# Substitutions in a nanobody against an inhibitor I9 domain-containing protein

The target is an inhibitor I9 domain-containing protein from Burkholderiales.

Target sequence: MTTLTLTFNGLPGEARRALGGLLRRYRSAYFVERSSNEFAVTADEATAAELARQPHWSTRPAPAPAR

Starting nanobody, numbered sequentially rather than by an antibody scheme: QVQLVESGGGLVQPGGSLRLSCAASGSIDSDRGMGWYRQAPGKQRELVAHIASHGNTYYADSVKGRFTISRDNAKNTVYLQMNSLKPEDTAVYYCNEGWNVVLLSGPLPDDDYDSWGQGTQVTVSS

Folding the sequences together gives this model.
């Protein structure tokens, strides 16, 4: 499993509707809303690679948890 | 949809502890998240704690360090251990299962995907 930061590139009010499509497609991924357009996502490597290619979302690696 | 039954609520003094249980009547799909929400009179229902299908957890800031969510998939049950209870924790507590998501403003809009329990009252009063 890996953690990404996922940011919606469209209008902030549309982020939740756009998220609905991702939730239905990637049912084993775990999404935590951080702001109106930004989510922390924990997913397997294959799902993370697919999320990184989503056309209306930007992704970046989340920082590793402090030790 | 499964049926969810909460138990373990009650009256407790400040500083006390309670453990809530939420038992499902059937199998929970391995890709569904489970969580506890609460609603106090005159307030909107708010997230308390959520546990993903993979075991990852999320807590509201107001309960972090005091409450612990856990799940036993073999028993189709989720638990909420509540320690150091405060009067502000007084509410009806609802169990939920549904999407693997935590949203700042509560669950997604009306969607037949989620299942909700009927709630159990927790009252913290001296």

All structures and binding effects are model predictions, and experiments might show something different.

## 1. L103N

Binder L103, in CDR3, rests against target R16 and E33. What L103N produces is much weaker predicted binding.

The asparagine hydrogen-bonds to the E33 backbone but gives up the leucine's packing. Binder L104 also loses its backbone hydrogen bond to E33, and two polar links to target R27 disappear. A nonpolar side chain here probably helps seat the loop.

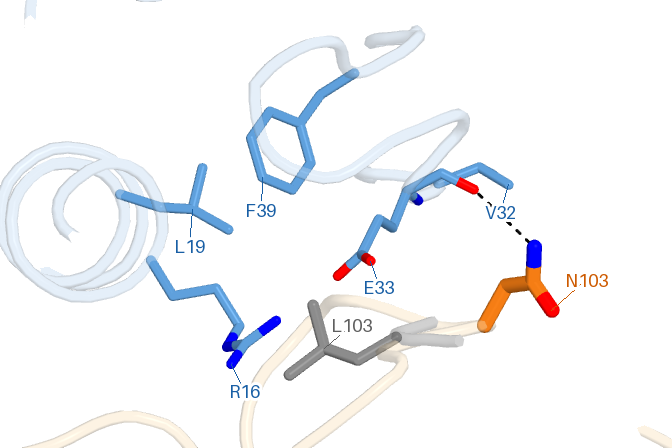
L103N with target R16, L19, V32, E33 and F39, showing the old side chain in gray, the new in orange and target residues in blue. These views use one predicted model apiece and draw its polar contacts as dashes; the discussion ignores those that don't recur across predictions.

## 2. D31F

In CDR1, binder D31 lies against target R27 and forms a salt bridge with it. The net result of D31F is essentially unaffected predicted binding.

The phenylalanine contacts target R27 and S28. Binder Y113 loses its hydrogen bond to R27, while binder D29 takes over the salt bridge, which may compensate.

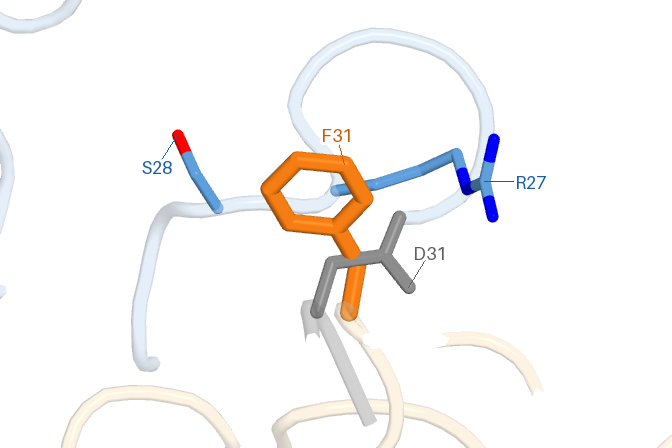
D31F with target R27 and S28.

## 3. A52S

Binder A52, in CDR2, sits against target Y30. For this binder, A52S is predicted to help binding, and the mutant becomes the working design.

Serine touches the same tyrosine, so the contacts do not explain the gain. A small polar group may simply suit this spot.

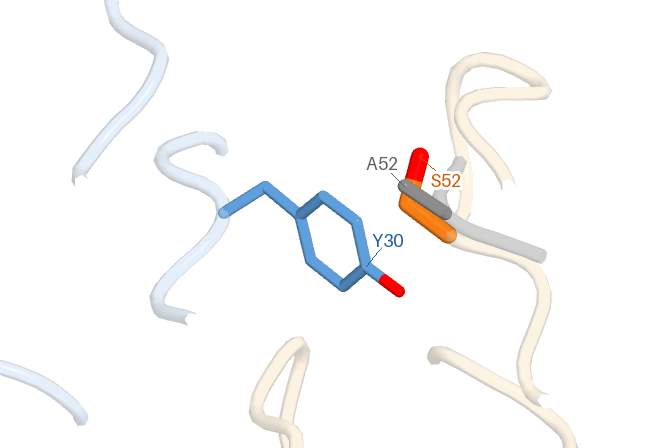
A52S beside target Y30.

## 4. S52E

S52E replaces the newly installed serine next to target Y30 with glutamate. When modelled, the substitution hurts binding severely.

The Y30 contact persists, but binder W99 parts from target R27 and binder L108 from target R16. The longer side chain probably fits poorly and shifts the nanobody. The working design keeps S52.

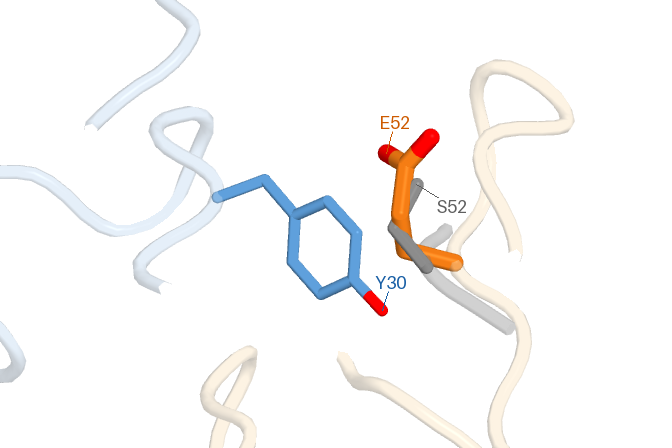
S52E beside target Y30.

## 5. N56I

Binder N56 is another CDR2 residue in contact with target Y30. N56I produces about the same predicted binding as the working design.

Isoleucine keeps Y30 and reaches target T42, and binder P109 meets target R17. Binder S105 and L108, however, lose interactions with target R16. These changes may offset one another.

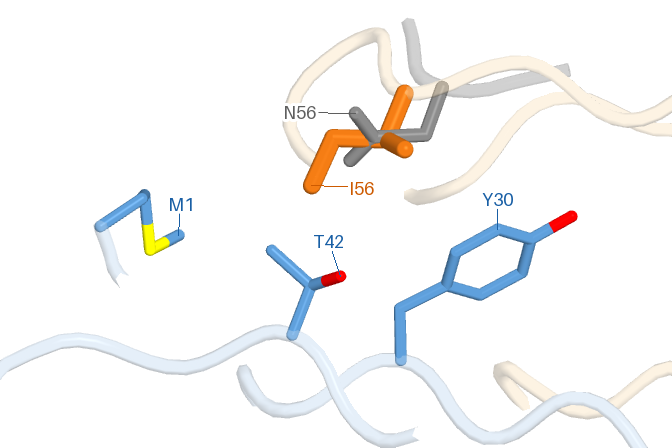
N56I with target M1, Y30 and T42.

## 6. T57P

Binder T57, in CDR2, only grazes target Y30. Overall, T57P leaves computed binding about where it was.

Proline makes no lasting target contact. Binder N100 gains a hydrogen bond to the backbone of target A29, while the binder loses contacts from S105 to target R16 and from L108 to target R16 and L23. The side chain at 57 appears to contribute little.

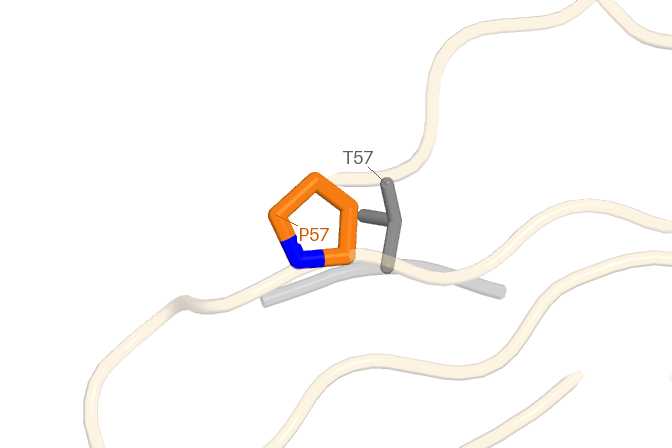
T57P, with no target residue near enough to draw.

## 7. T57S

T57S removes a methyl group from the same threonine at the fringe of target Y30. In this nanobody, the substitution is predicted to be neutral.

Serine likewise only brushes Y30, and binder W99 loses contact with target R27. The position probably tolerates both replacements because it is peripheral, and T57 stays.

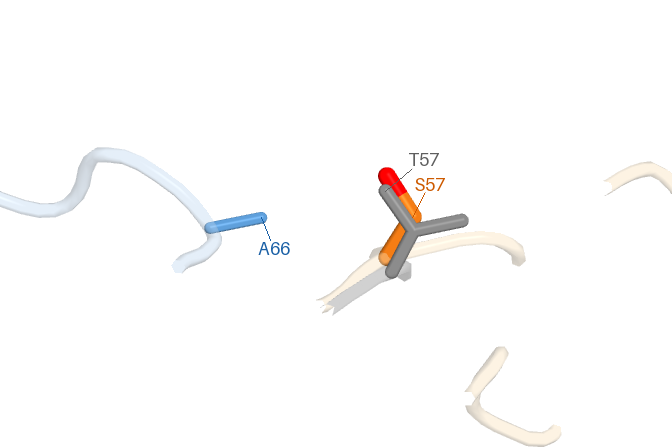
T57S with target A66.

## 8. L104I

Binder L104, in CDR3, leans on target E33 and hydrogen-bonds to it through the binder backbone. Evaluated computationally, L104I neither helps nor hurts binding.

Isoleucine preserves both interactions, although binder L108 loses contact with target R16. The two isomers seem interchangeable here.

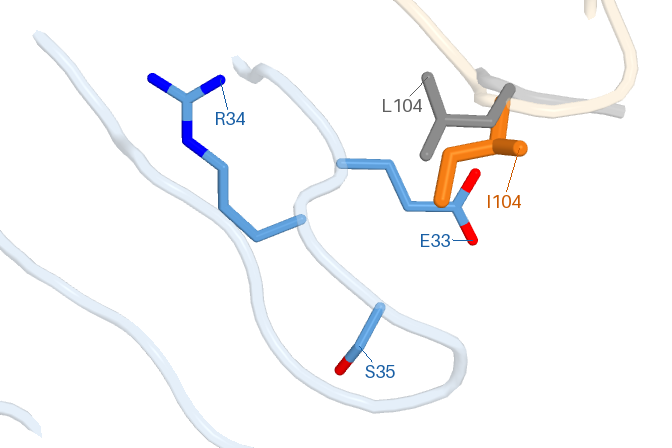
L104I with target E33, R34 and S35.

## 9. S52Q

S52Q puts glutamine in place of the binder serine that touches target Y30. The substitution produces far weaker predicted binding.

Glutamine still meets Y30, but binder H54 loses target S28 and binder W99 loses target R27. Because uncharged glutamine fares as badly as glutamate, size is a likelier cause than charge.

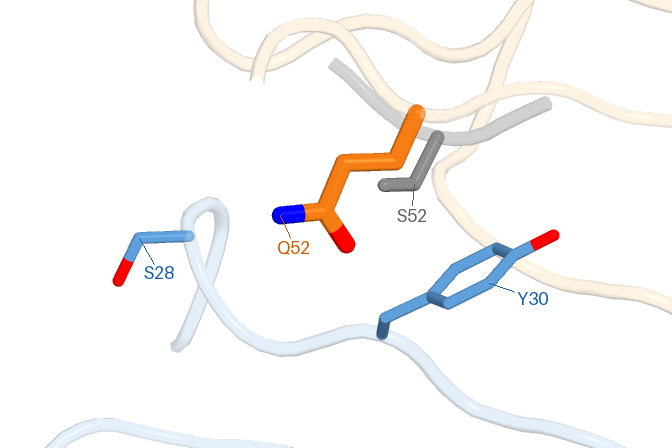
S52Q with target S28 and Y30.

## 10. L104M

L104M exchanges the binder leucine lying on target E33 for a flexible, unbranched methionine. On balance, predicted binding is unaffected.

Methionine retains the E33 interactions and extends to target R34 and S35. Binder P109 gains target R17, while binder S105 loses its hydrogen bond to target R16. The wider reach apparently adds little.

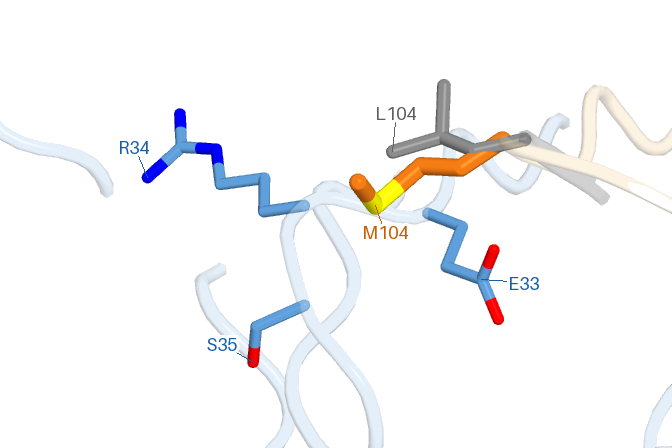
L104M with target E33, R34 and S35.

## 11. V101W

Binder V101, in CDR3, nestles against the nonpolar target residues L23 and F31. For this binder, V101W is expected to hinder binding greatly.

Tryptophan touches the same pair, but binder L108 loses L23 and binder W99 loses target R27. The bulky ring probably overfills a site suited to valine and displaces its neighbours.

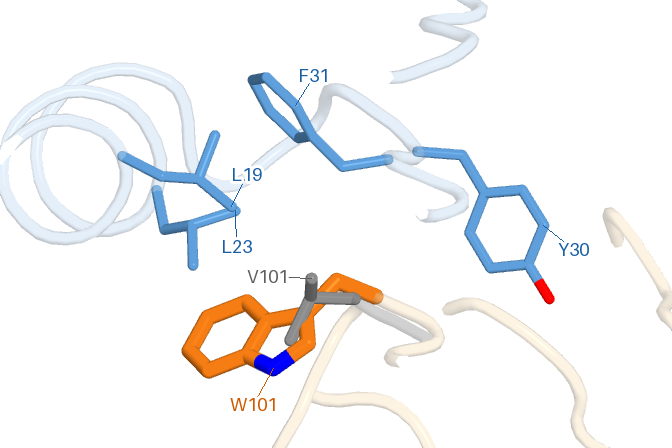
V101W with target L19, L23, Y30 and F31.

## 12. N100F

Binder N100, in CDR3, hydrogen-bonds to the backbone of target R27, contacts target Y30 and pairs backbone to backbone with target F31. When modelled, N100F hurts binding severely.

The mutant cannot be placed reliably on the target, so its contacts are unknown. Phenylalanine is larger and lacks the hydrogen-bonding amide, and either difference could be responsible.

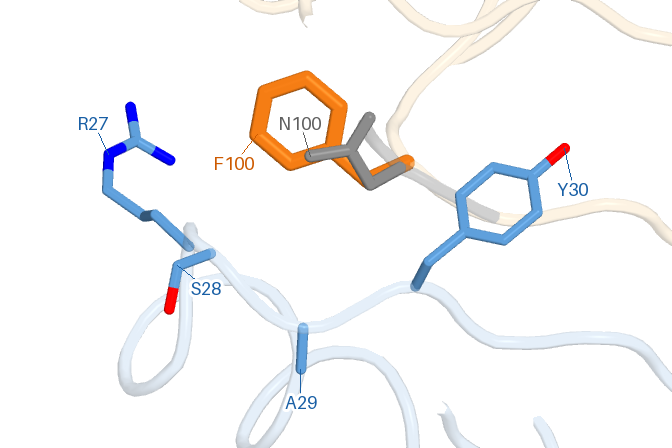
N100F with target R27, S28, A29 and Y30.

## 13. L104E

L104E introduces a negative charge where the binder leucine contacts target E33. The substitution produces little change in predicted binding.

Glutamate no longer rests on E33, but the backbone hydrogen bond survives. All three replacements at 104 keep this bond, suggesting that the main chain matters more here than the side chain. The working design retains L104.

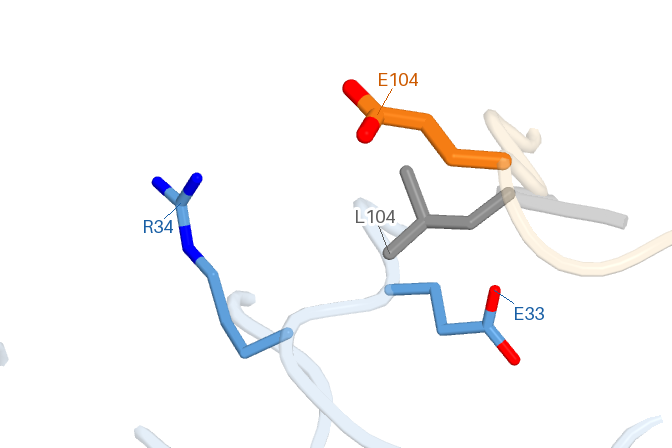
L104E with target E33 and R34.

## 14. Y113S

Binder Y113, late in CDR3, hydrogen-bonds to target R27. The net result of Y113S is improved predicted binding, and it joins A52S in the working design.

Serine has no persistent target contact. Binder P109 gains target R17 and binder S105 loses a hydrogen bond to target R16, but that exchange also occurs in neutral mutants and does not explain the gain. A smaller residue may let the loop settle more comfortably.

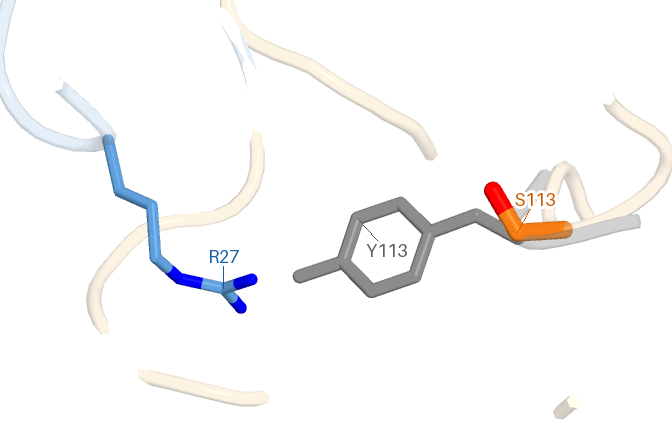
Y113S with target R27.

## 15. V101S

V101S places a small polar residue where the binder valine meets target L23 and F31. In this nanobody, the substitution is predicted to hinder binding.

Serine still touches both. Binder S105 gains hydrogen bonds to target E33 and binder H54 reaches target M1, but binder L103 and L104 lose their packing. Serine probably covers the nonpolar patch less well, and together with V101W this suggests that both size and hydrophobicity matter.

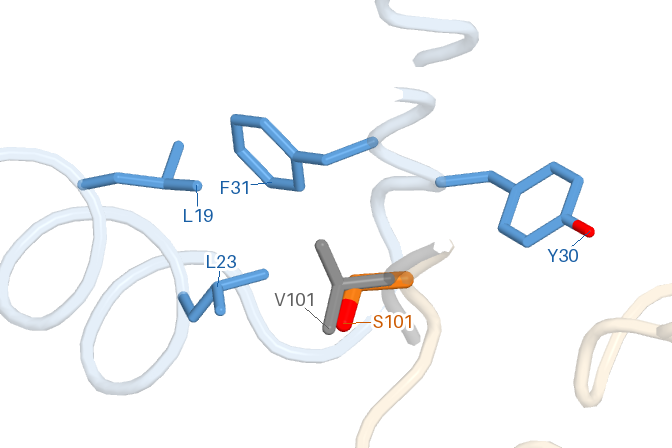
V101S with target L19, L23, Y30 and F31.

## 16. L108S

Binder L108, in CDR3, lies against the helical target residues R16 and L23. Evaluated computationally, L108S hurts binding.

Serine makes no stable contact with the target. Binder G106 loses a backbone hydrogen bond to R16 and binder P109 leaves target R17, although binder S105 regains its bond to R16. Leucine likely anchors this stretch of the loop to the helix.

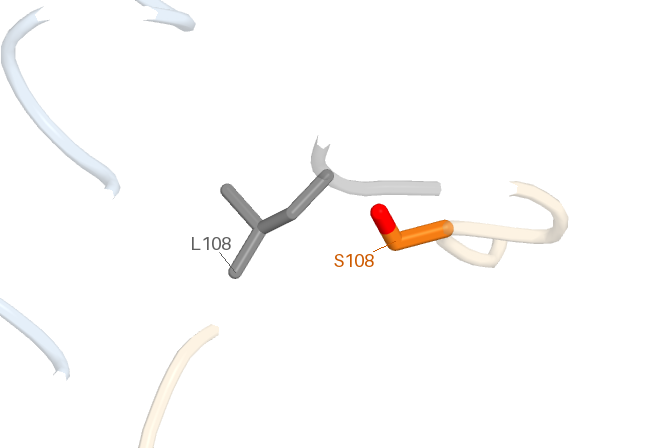
L108S, with the old binder overlaid on the new pose and no target residue near enough to draw.

## 17. N56L

N56L replaces the binder's CDR2 asparagine beside target Y30 with leucine. Overall, predicted binding improves, and the mutant becomes the working design.

Leucine contacts target Y30 and T42. Binder L108 gains target G20, and binder S105 trades a backbone hydrogen bond to target R16 for bonds to target E33, against which binder L103 and L104 no longer rest. Isoleucine reaches the same two residues without benefit, so leucine's shape may fit better. However, N56I lacks Y113S, so the comparison does not isolate shape.

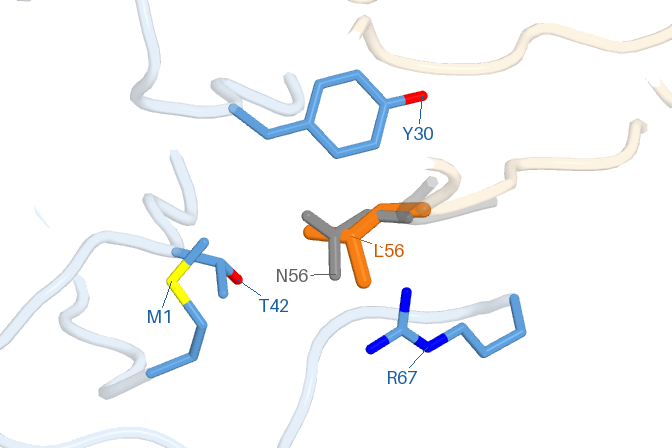
N56L with target M1, Y30, T42 and R67.

## The final design and what the predictions favor

The best design is A52S/N56L/Y113S. Its predicted binding is far better than that of the starting nanobody, and its interface is modelled with confidence.

Final sequence: QVQLVESGGGLVQPGGSLRLSCAASGSIDSDRGMGWYRQAPGKQRELVAHISSHGLTYYADSVKGRFTISRDNAKNTVYLQMNSLKPEDTAVYYCNEGWNVVLLSGPLPDDDSDSWGQGTQVTVSS

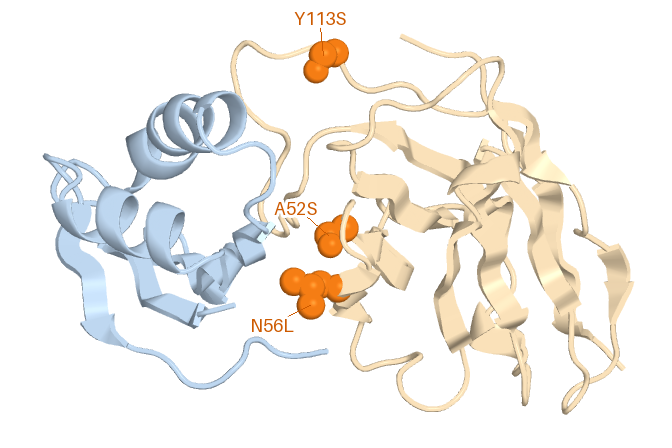
The final complex, with the target in pale blue, the binder in pale orange and the A52S/N56L/Y113S side chains as orange spheres.

The predictions favor a CDR3 that runs alongside the target's strand, with binder N100 and V102 forming backbone hydrogen bonds to target F31 and, for V102, E33. They favor asparagine at binder position 100, a compact nonpolar residue at 101 against target L23 and F31, and leucines at 103 and 108 against the helix. In the final model, binder D31, D110 and D111 form salt bridges with target R27, R17 and R24, respectively. D31 can be replaced without predicted cost, and the other two are untested.

Around target Y30, the preferred CDR2 has a small residue at 52, with serine the best of those tried, and leucine at 56. Binder positions 57 and 104 tolerate every substitution examined, and serine is favored over tyrosine at 113 despite the lost hydrogen bond. The predictions argue against long side chains at 52, bulky aromatics at 100 or 101, and small polar replacements for the nonpolar residues at 101, 103 and 108.